# Mutational analysis of a minibinder against a lipocalin-like protein

A loop tyrosine marked one edge of the binding site on the target, a lipocalin-like domain-containing protein from Flavobacteriaceae. Beside it lay hydrophobic strands, an acidic helix and a long loop. The binder was an 86-residue minibinder with three helices.

Target sequence: MKKYFLSVFSLVLLLAACSTDGDDNNEANDASSLVGTWAMTDVRFDDDPNNTSLNLADEIVDALVMENCFLVNFTFNADGTASADNKVNYLEVNAGPNGLDVPCPTQSDIESTLWSLNGNQLTFINDNQEEETITIQLDGNTLIIAGEDIDANNYTGAEVVFTKQ

Starting binder: QEFLEPLALLLQILLRELRRLLRQRKGGSFLFPLVFLFEFAEVVVEVMIEVMKEDDDDDDESEEEIKEKIQEIIASLRRNRRRRRQ

This is the structural model for those sequences.
């Protein structure tokens, strides 16, 4: 068939060289490269003149990052547990003499789950106690979650950017 | 500045309702904070549009003019942060 002829010849690669090397952990999507704590630092979106709410979301994130305030933090542990530490439930918008102000919340909520990574496929346990899988981009100290995986009906074309702490 | 006071009051009411409704979703999802941030921003923008339409009902301002005012209000977030750092 189309592409599978080349797959047969790669069988030698698995047997001859590499089962003893342990060097398959050097891929960008190796689970060990996701281990750590990741802070949301940016919201990206495609050029769309009607992205006012996404622009506001990004300006809130950017303004808080300027004061070392990180609204969303994901921690992935090597034991297969993960947590989200987030301040979003405590966001407030104040109007003062100088315009809008969004103070850094002093409270946060912590949510825990289980996770695994296969290639670029991140799987975790969702609110319904079911496995949910999303596609991530992981490149060094940058983790990107696409808006389609957050809510495809509303956030397609957006990206949420996390930076390793 | 005077339109910001009605905005703040309406935002406090509606954001309190948003928090109540979203808390009823039961058990935070790992991705739920991202949904909340985007819904929060959408509510803020919708309220800004409503307040500006009420404040300027004799002009019947276009959507473009309202968007320009909203962008200036959004930009104030960075101006306020720079002032605090100084």
């Amino acid at each position: 068939m189309k592409k599978y002829f080349l797959s047969v010849f790669s069988l030698v690669l698995l047997l001859a060289a590499c089962s003893t090397d342990g060097d398959d952990n050097n891929e960008a999507n190796d689970a060990s490269s996701l281990v750590g704590t990741w802070a949301m630092t940016d919201v990206r979106f495609d050029d769309d003149p009607n992205n006012t709410s996404l622009n506001l979301a990004d300006e809130i994130v950017d303004a808080l990052v300027m004061e070392n305030c990180f609204l969303v933090n994901f921690t992935f542990n090597a034991d297969g547990t993960a947590s989200a530490d987030n301040k979003v439930n405590y966001l407030e918008v104040n109007a003062g003499p100088n315009g809008l102000d969004v103070p850094c919340p002093t409270q946060s909520d912590i949510e825990s789950t289980l996770w695994s990574l296969n290639g670029n496929q991140l799987t975790f346990i969702n609110d319904n106690q079911e496995e949910e899988t999303i596609t991530i981009q992981l490149d060094g100290n940058t983790l990107i979650i696409a808006g389609e995986d957050i809510d495809a009906n509303n956030y397609t074309g957006a990206e949420v950017v996390f930076t390793k702490q | 500045q005077e339109f910001l006071e009605p905005l703040a009051l309406l935002l406090q009411i509606l954001l309190r309702e948003l928090r109540r409704l979203l808390r009823q979703r039961k058990g935070g999802s790992f991705l739920f904070p991202l949904v909340f941030l985007f819904e929060f921003a959408e509510v803020v923008v919708e309220v800004m549009i409503e307040v500006m339409k009420e404040d300027d009902d004799d002009d019947d301002e276009s959507e473009e003019e309202i968007k320009e005012k909203i962008q200036e209000i959004i930009a104030s977030l960075r101006r306020n942060r720079r002032r605090r750092r100084q």

All structures were modeled, so every effect on binding is a prediction, not a measurement. Each design mutated the incumbent, the best binder up to that point, and was compared with it.

## The target helix and strand pocket

Q71D replaced a helix 3 glutamine that hydrogen-bonded to target N55. Predicted affinity was essentially unchanged, and the starting binder remained the incumbent. The aspartate only grazed target T52, suggesting that the lost bond contributed little.

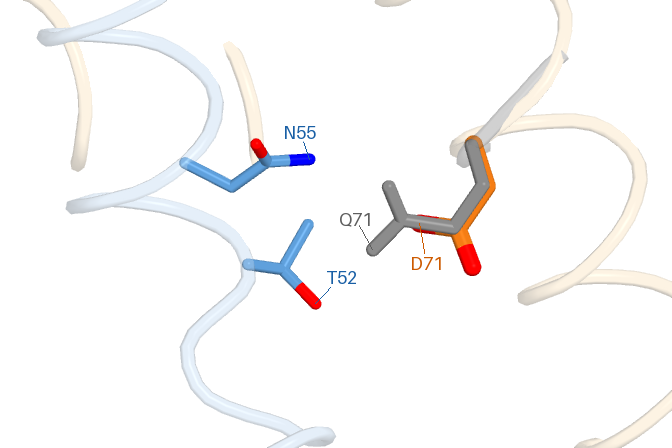
Q71D near target T52 and N55, with the old side chain gray, the new one orange and target residues blue. These views use one predicted model apiece and draw its polar contacts as dashes; the description keeps to bonds found in a majority of the models.

L31S changed a helix 2 leucine that rested against target F124 and I134. Predicted binding was weaker, and the mutation was dropped. Serine made no lasting contact, probably being too small and polar for this hydrophobic patch.

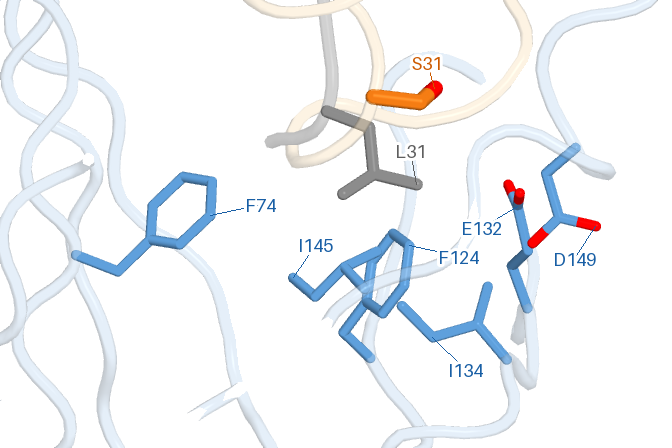
L31S with target F74, F124, I134 and I145.

## The long loop and its surroundings

R19K/R85G altered two arginines that hydrogen-bonded to target backbone: R19 in helix 1 at N89 and L91, and R85 in helix 3 at M66, which it also lay against. Predicted affinity held steady, and neither was kept. The lysine retained the bond to target N89, while glycine made no stable contact. Neither arginine appeared essential.

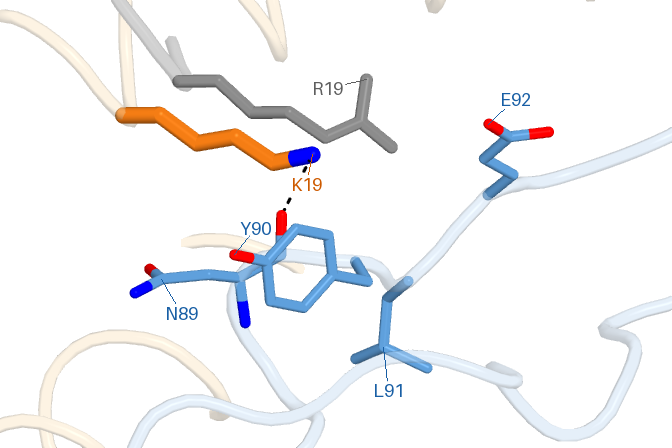
R19K beside target N89, L91 and E92.

I74L/R84K changed an isoleucine touching target L56 and E59 and an arginine paired with target D101. Predicted affinity fell, so both were discarded. Leucine retained only the L56 contact, and lysine did not form the salt bridge. Either loss could have been responsible.

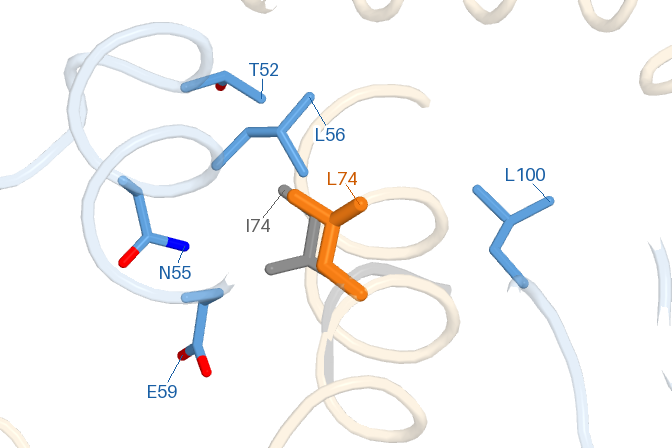
I74L among target N55, L56 and E59.

L4F/L77V replaced a helix 1 leucine on target A95 and a helix 3 leucine contacting target E59, I60 and L100 through V102. Predicted binding was stronger, and this design became the incumbent. F4 reached target N98 and G99, V77 kept target I60 and V102, and binder Q12 gained a hydrogen bond to the backbone of target V93. The ring may have covered the loop better, or valine may have fitted more easily beneath it; their contributions were not separated.

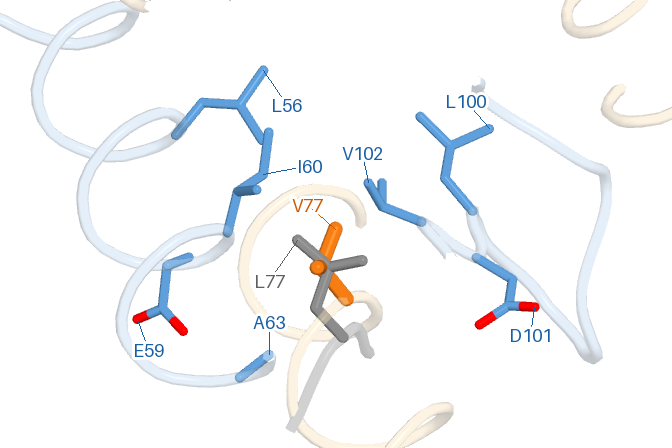
L77V with target E59, I60, L100 and V102.

## Helices 2 and 3 along the site

E39Y replaced a helix 2 glutamate hydrogen-bonded to target Y155. Predicted affinity stayed level, and the incumbent stood. The new tyrosine lay against Y155 and hydrogen-bonded to target D151, apparently trading one interaction for others of similar value.

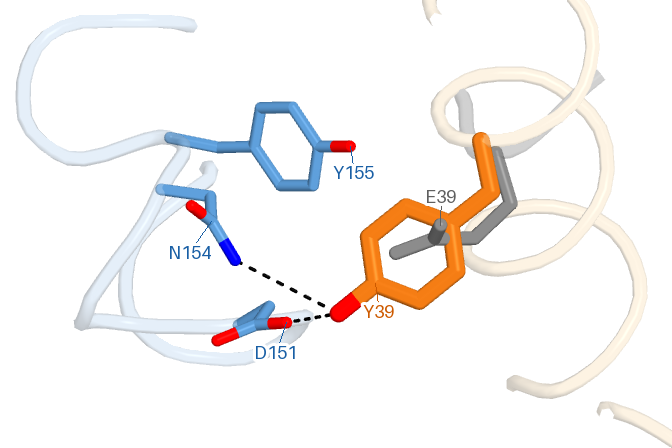
E39Y beside target D151 and Y155.

F36H/I70Q changed a phenylalanine resting on target V88 and N89 and an isoleucine that only brushed target T52. Predicted affinity fell sharply, and the pair was rejected. Histidine kept the V88 contact and hydrogen-bonded to N89, while glutamine hydrogen-bonded to T52. The new bonds may not have compensated for replacing two hydrophobic side chains with polar ones.

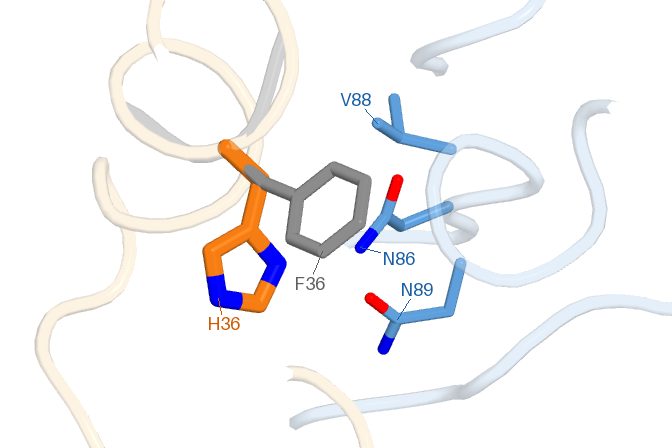
F36H with target N86, V88 and N89.

I70F then changed that isoleucine near target T52 on its own. Predicted binding was much weaker, leaving the incumbent in place. The ring settled against T52, and the contacts offered no clear explanation. Since both designs that replaced I70 fared badly, its compact, branched shape may have supported the packing of helix 3.

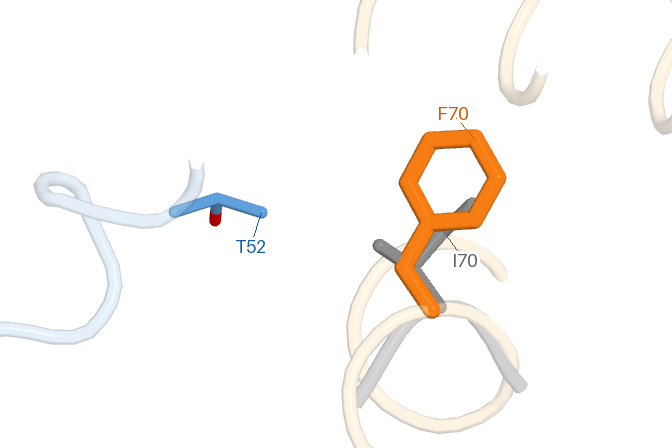
I70F next to target T52.

F4S/I74R replaced the ring on target N98 and G99 and the isoleucine on target N55, L56 and E59. The result was a large fall in predicted affinity, and neither was retained. Serine lost contact with the loop, and arginine formed a salt bridge with E59 but left L56. Lost nonpolar packing at either position plausibly outweighed the charge pair.

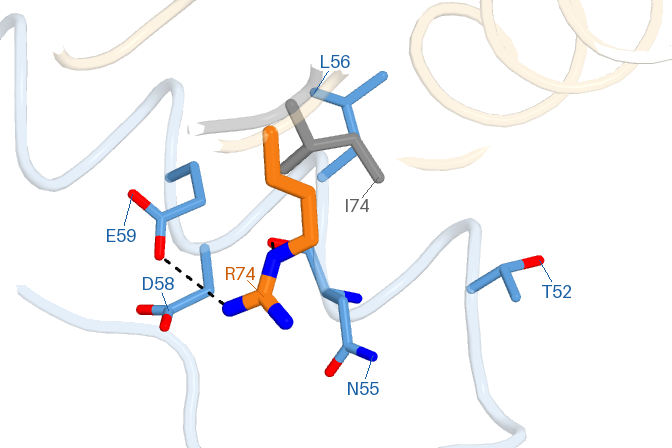
I74R with target N55, L56 and E59.

V45R changed a helix 2 valine nestled against target T52, S53 and L56. Predicted binding was weaker, and valine was kept. The binder shifted, with arginine touching target L54 and hydrogen-bonding to the backbone of target D46. A long, charged side chain probably could not occupy the valine's place.

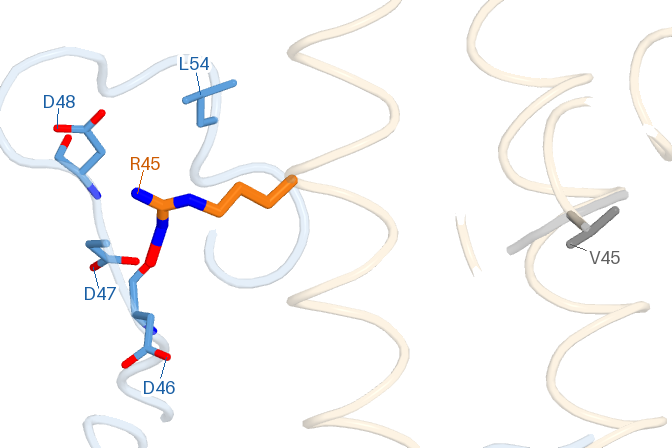
V45R with target D46 and L54, the old binder superimposed on the new pose.

Q71A removed the glutamine hydrogen-bonded to target N55. No appreciable change in predicted affinity followed, and the mutation was not adopted. Alanine made no persistent contact, which, together with Q71D, suggested that the bond was dispensable.

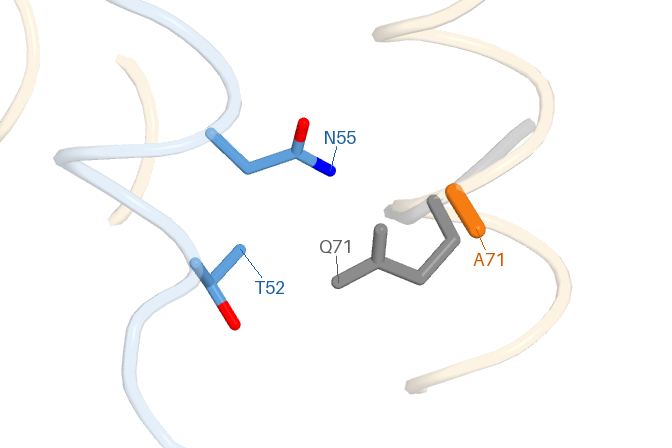
Q71A near target T52 and N55.

## Loops around the rim

S29K/N80D altered a loop serine in marginal contact with target D127 and E132 and an asparagine hydrogen-bonded to the backbone of target L100. Predicted affinity fell, and both were set aside. Lysine formed a salt bridge with E132, while aspartate lost the backbone bond and touched target N98. An added negative charge near target D101 may have been unfavorable, although N80D was not tested alone.

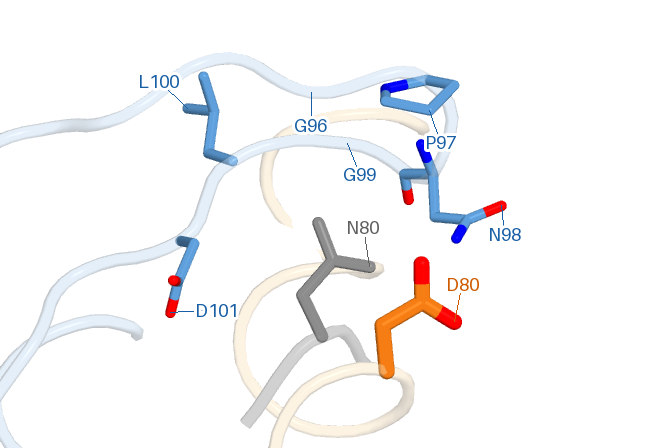
N80D with target N98, L100 and D101.

F4A/K69M replaced the phenylalanine on target N98 and G99 and a helix 3 lysine with no stable target contact. Predicted binding was far weaker, and the incumbent remained. Alanine touched target A95 and G99, while methionine stayed clear of the target. Loss of the ring was the more direct explanation, but an effect of K69M on the binder's fold could not be excluded.

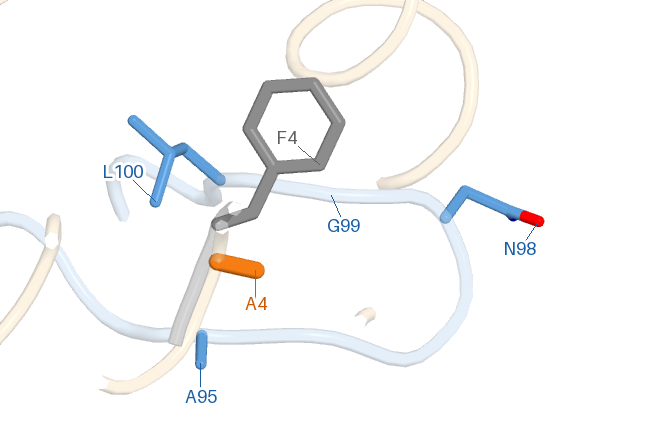
F4A with target A95, N98 and G99.

E39D shortened the glutamate hydrogen-bonded to target Y155. Predicted affinity was about the same, so glutamate stayed. Aspartate preserved the bond, consistent with a tolerant position.

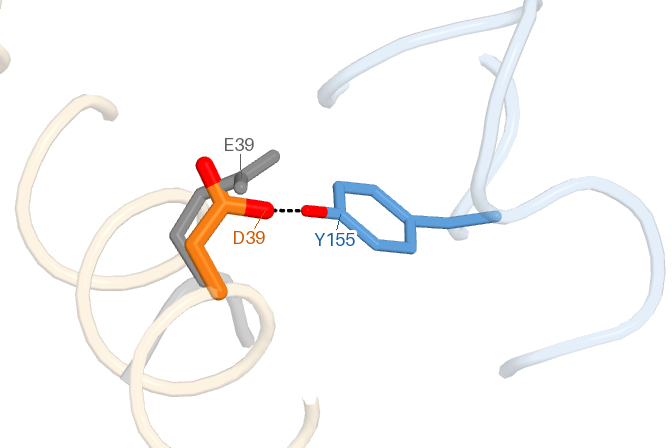
E39D beside target Y155.

G28K replaced a loop glycine whose backbone hydrogen-bonded to target D127. Predicted affinity rose, and the design became the incumbent. K28 kept that bond and added another between the two backbones. Its side chain formed no salt bridge, so the gain may have come from a better-placed, less flexible loop.

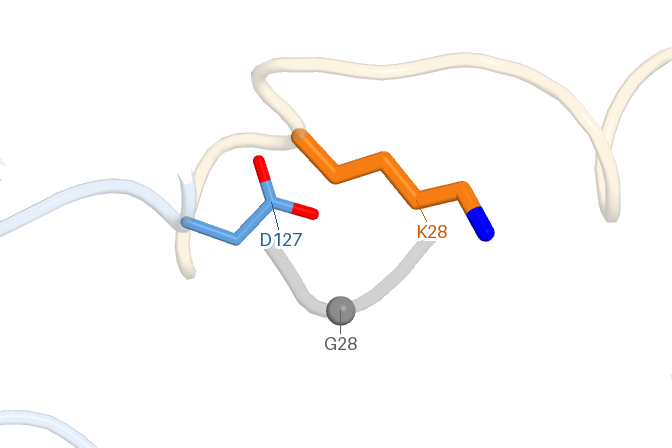
G28K with target D127, the old binder superimposed on the new pose.

## The complete interface

The best design overall carried L4F/G28K/L77V. Its interface was modeled with confidence, and its predicted binding was much stronger than that of the starting binder.

Final binder: QEFFEPLALLLQILLRELRRLLRQRKGKSFLFPLVFLFEFAEVVVEVMIEVMKEDDDDDDESEEEIKEKIQEIIASVRRNRRRRRQ

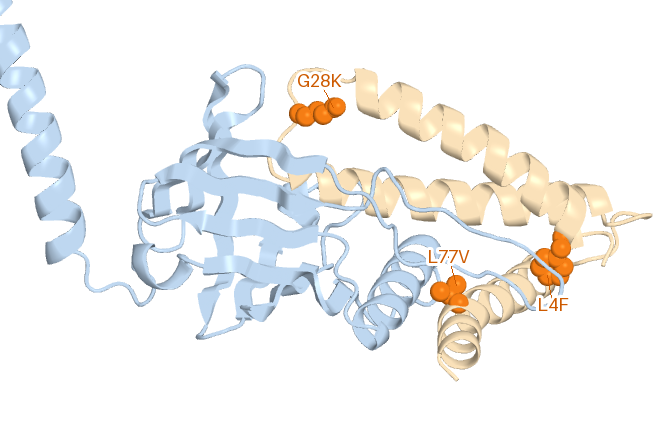
The final complex, with the target pale blue, the binder pale orange and side chains differing from the start as orange spheres.

## What the target wants from a binder

The predictions favored a hydrophobic center. Binder F30, L31, L34 and F38 covered the target's strands, including F74, F124, I134, V160 and F162, though only L31 was mutated. Compact, branched side chains suited binder positions 45, 70 and 74 along the target helix. Against the long loop, the favored combination was phenylalanine at binder position 4 and valine at 77.

At the rim, the predictions favored lysine at binder position 28, with backbone bonds to target D127. Binder R78, R81 and R84 paired with target E59, D62, E67 and D101, and N80 bonded to the loop backbone, but none was tested in isolation. Binder positions 19, 39, 71 and 85 tolerated the substitutions tried.

The changes to avoid were a small polar residue at binder position 31, arginine at 45 and phenylalanine at 70. Paired mutations also argued, less conclusively, against shrinking F4 or replacing F36, I74, N80 or R84. New side-chain hydrogen bonds or salt bridges did not raise predicted affinity in designs that gave up hydrophobic packing.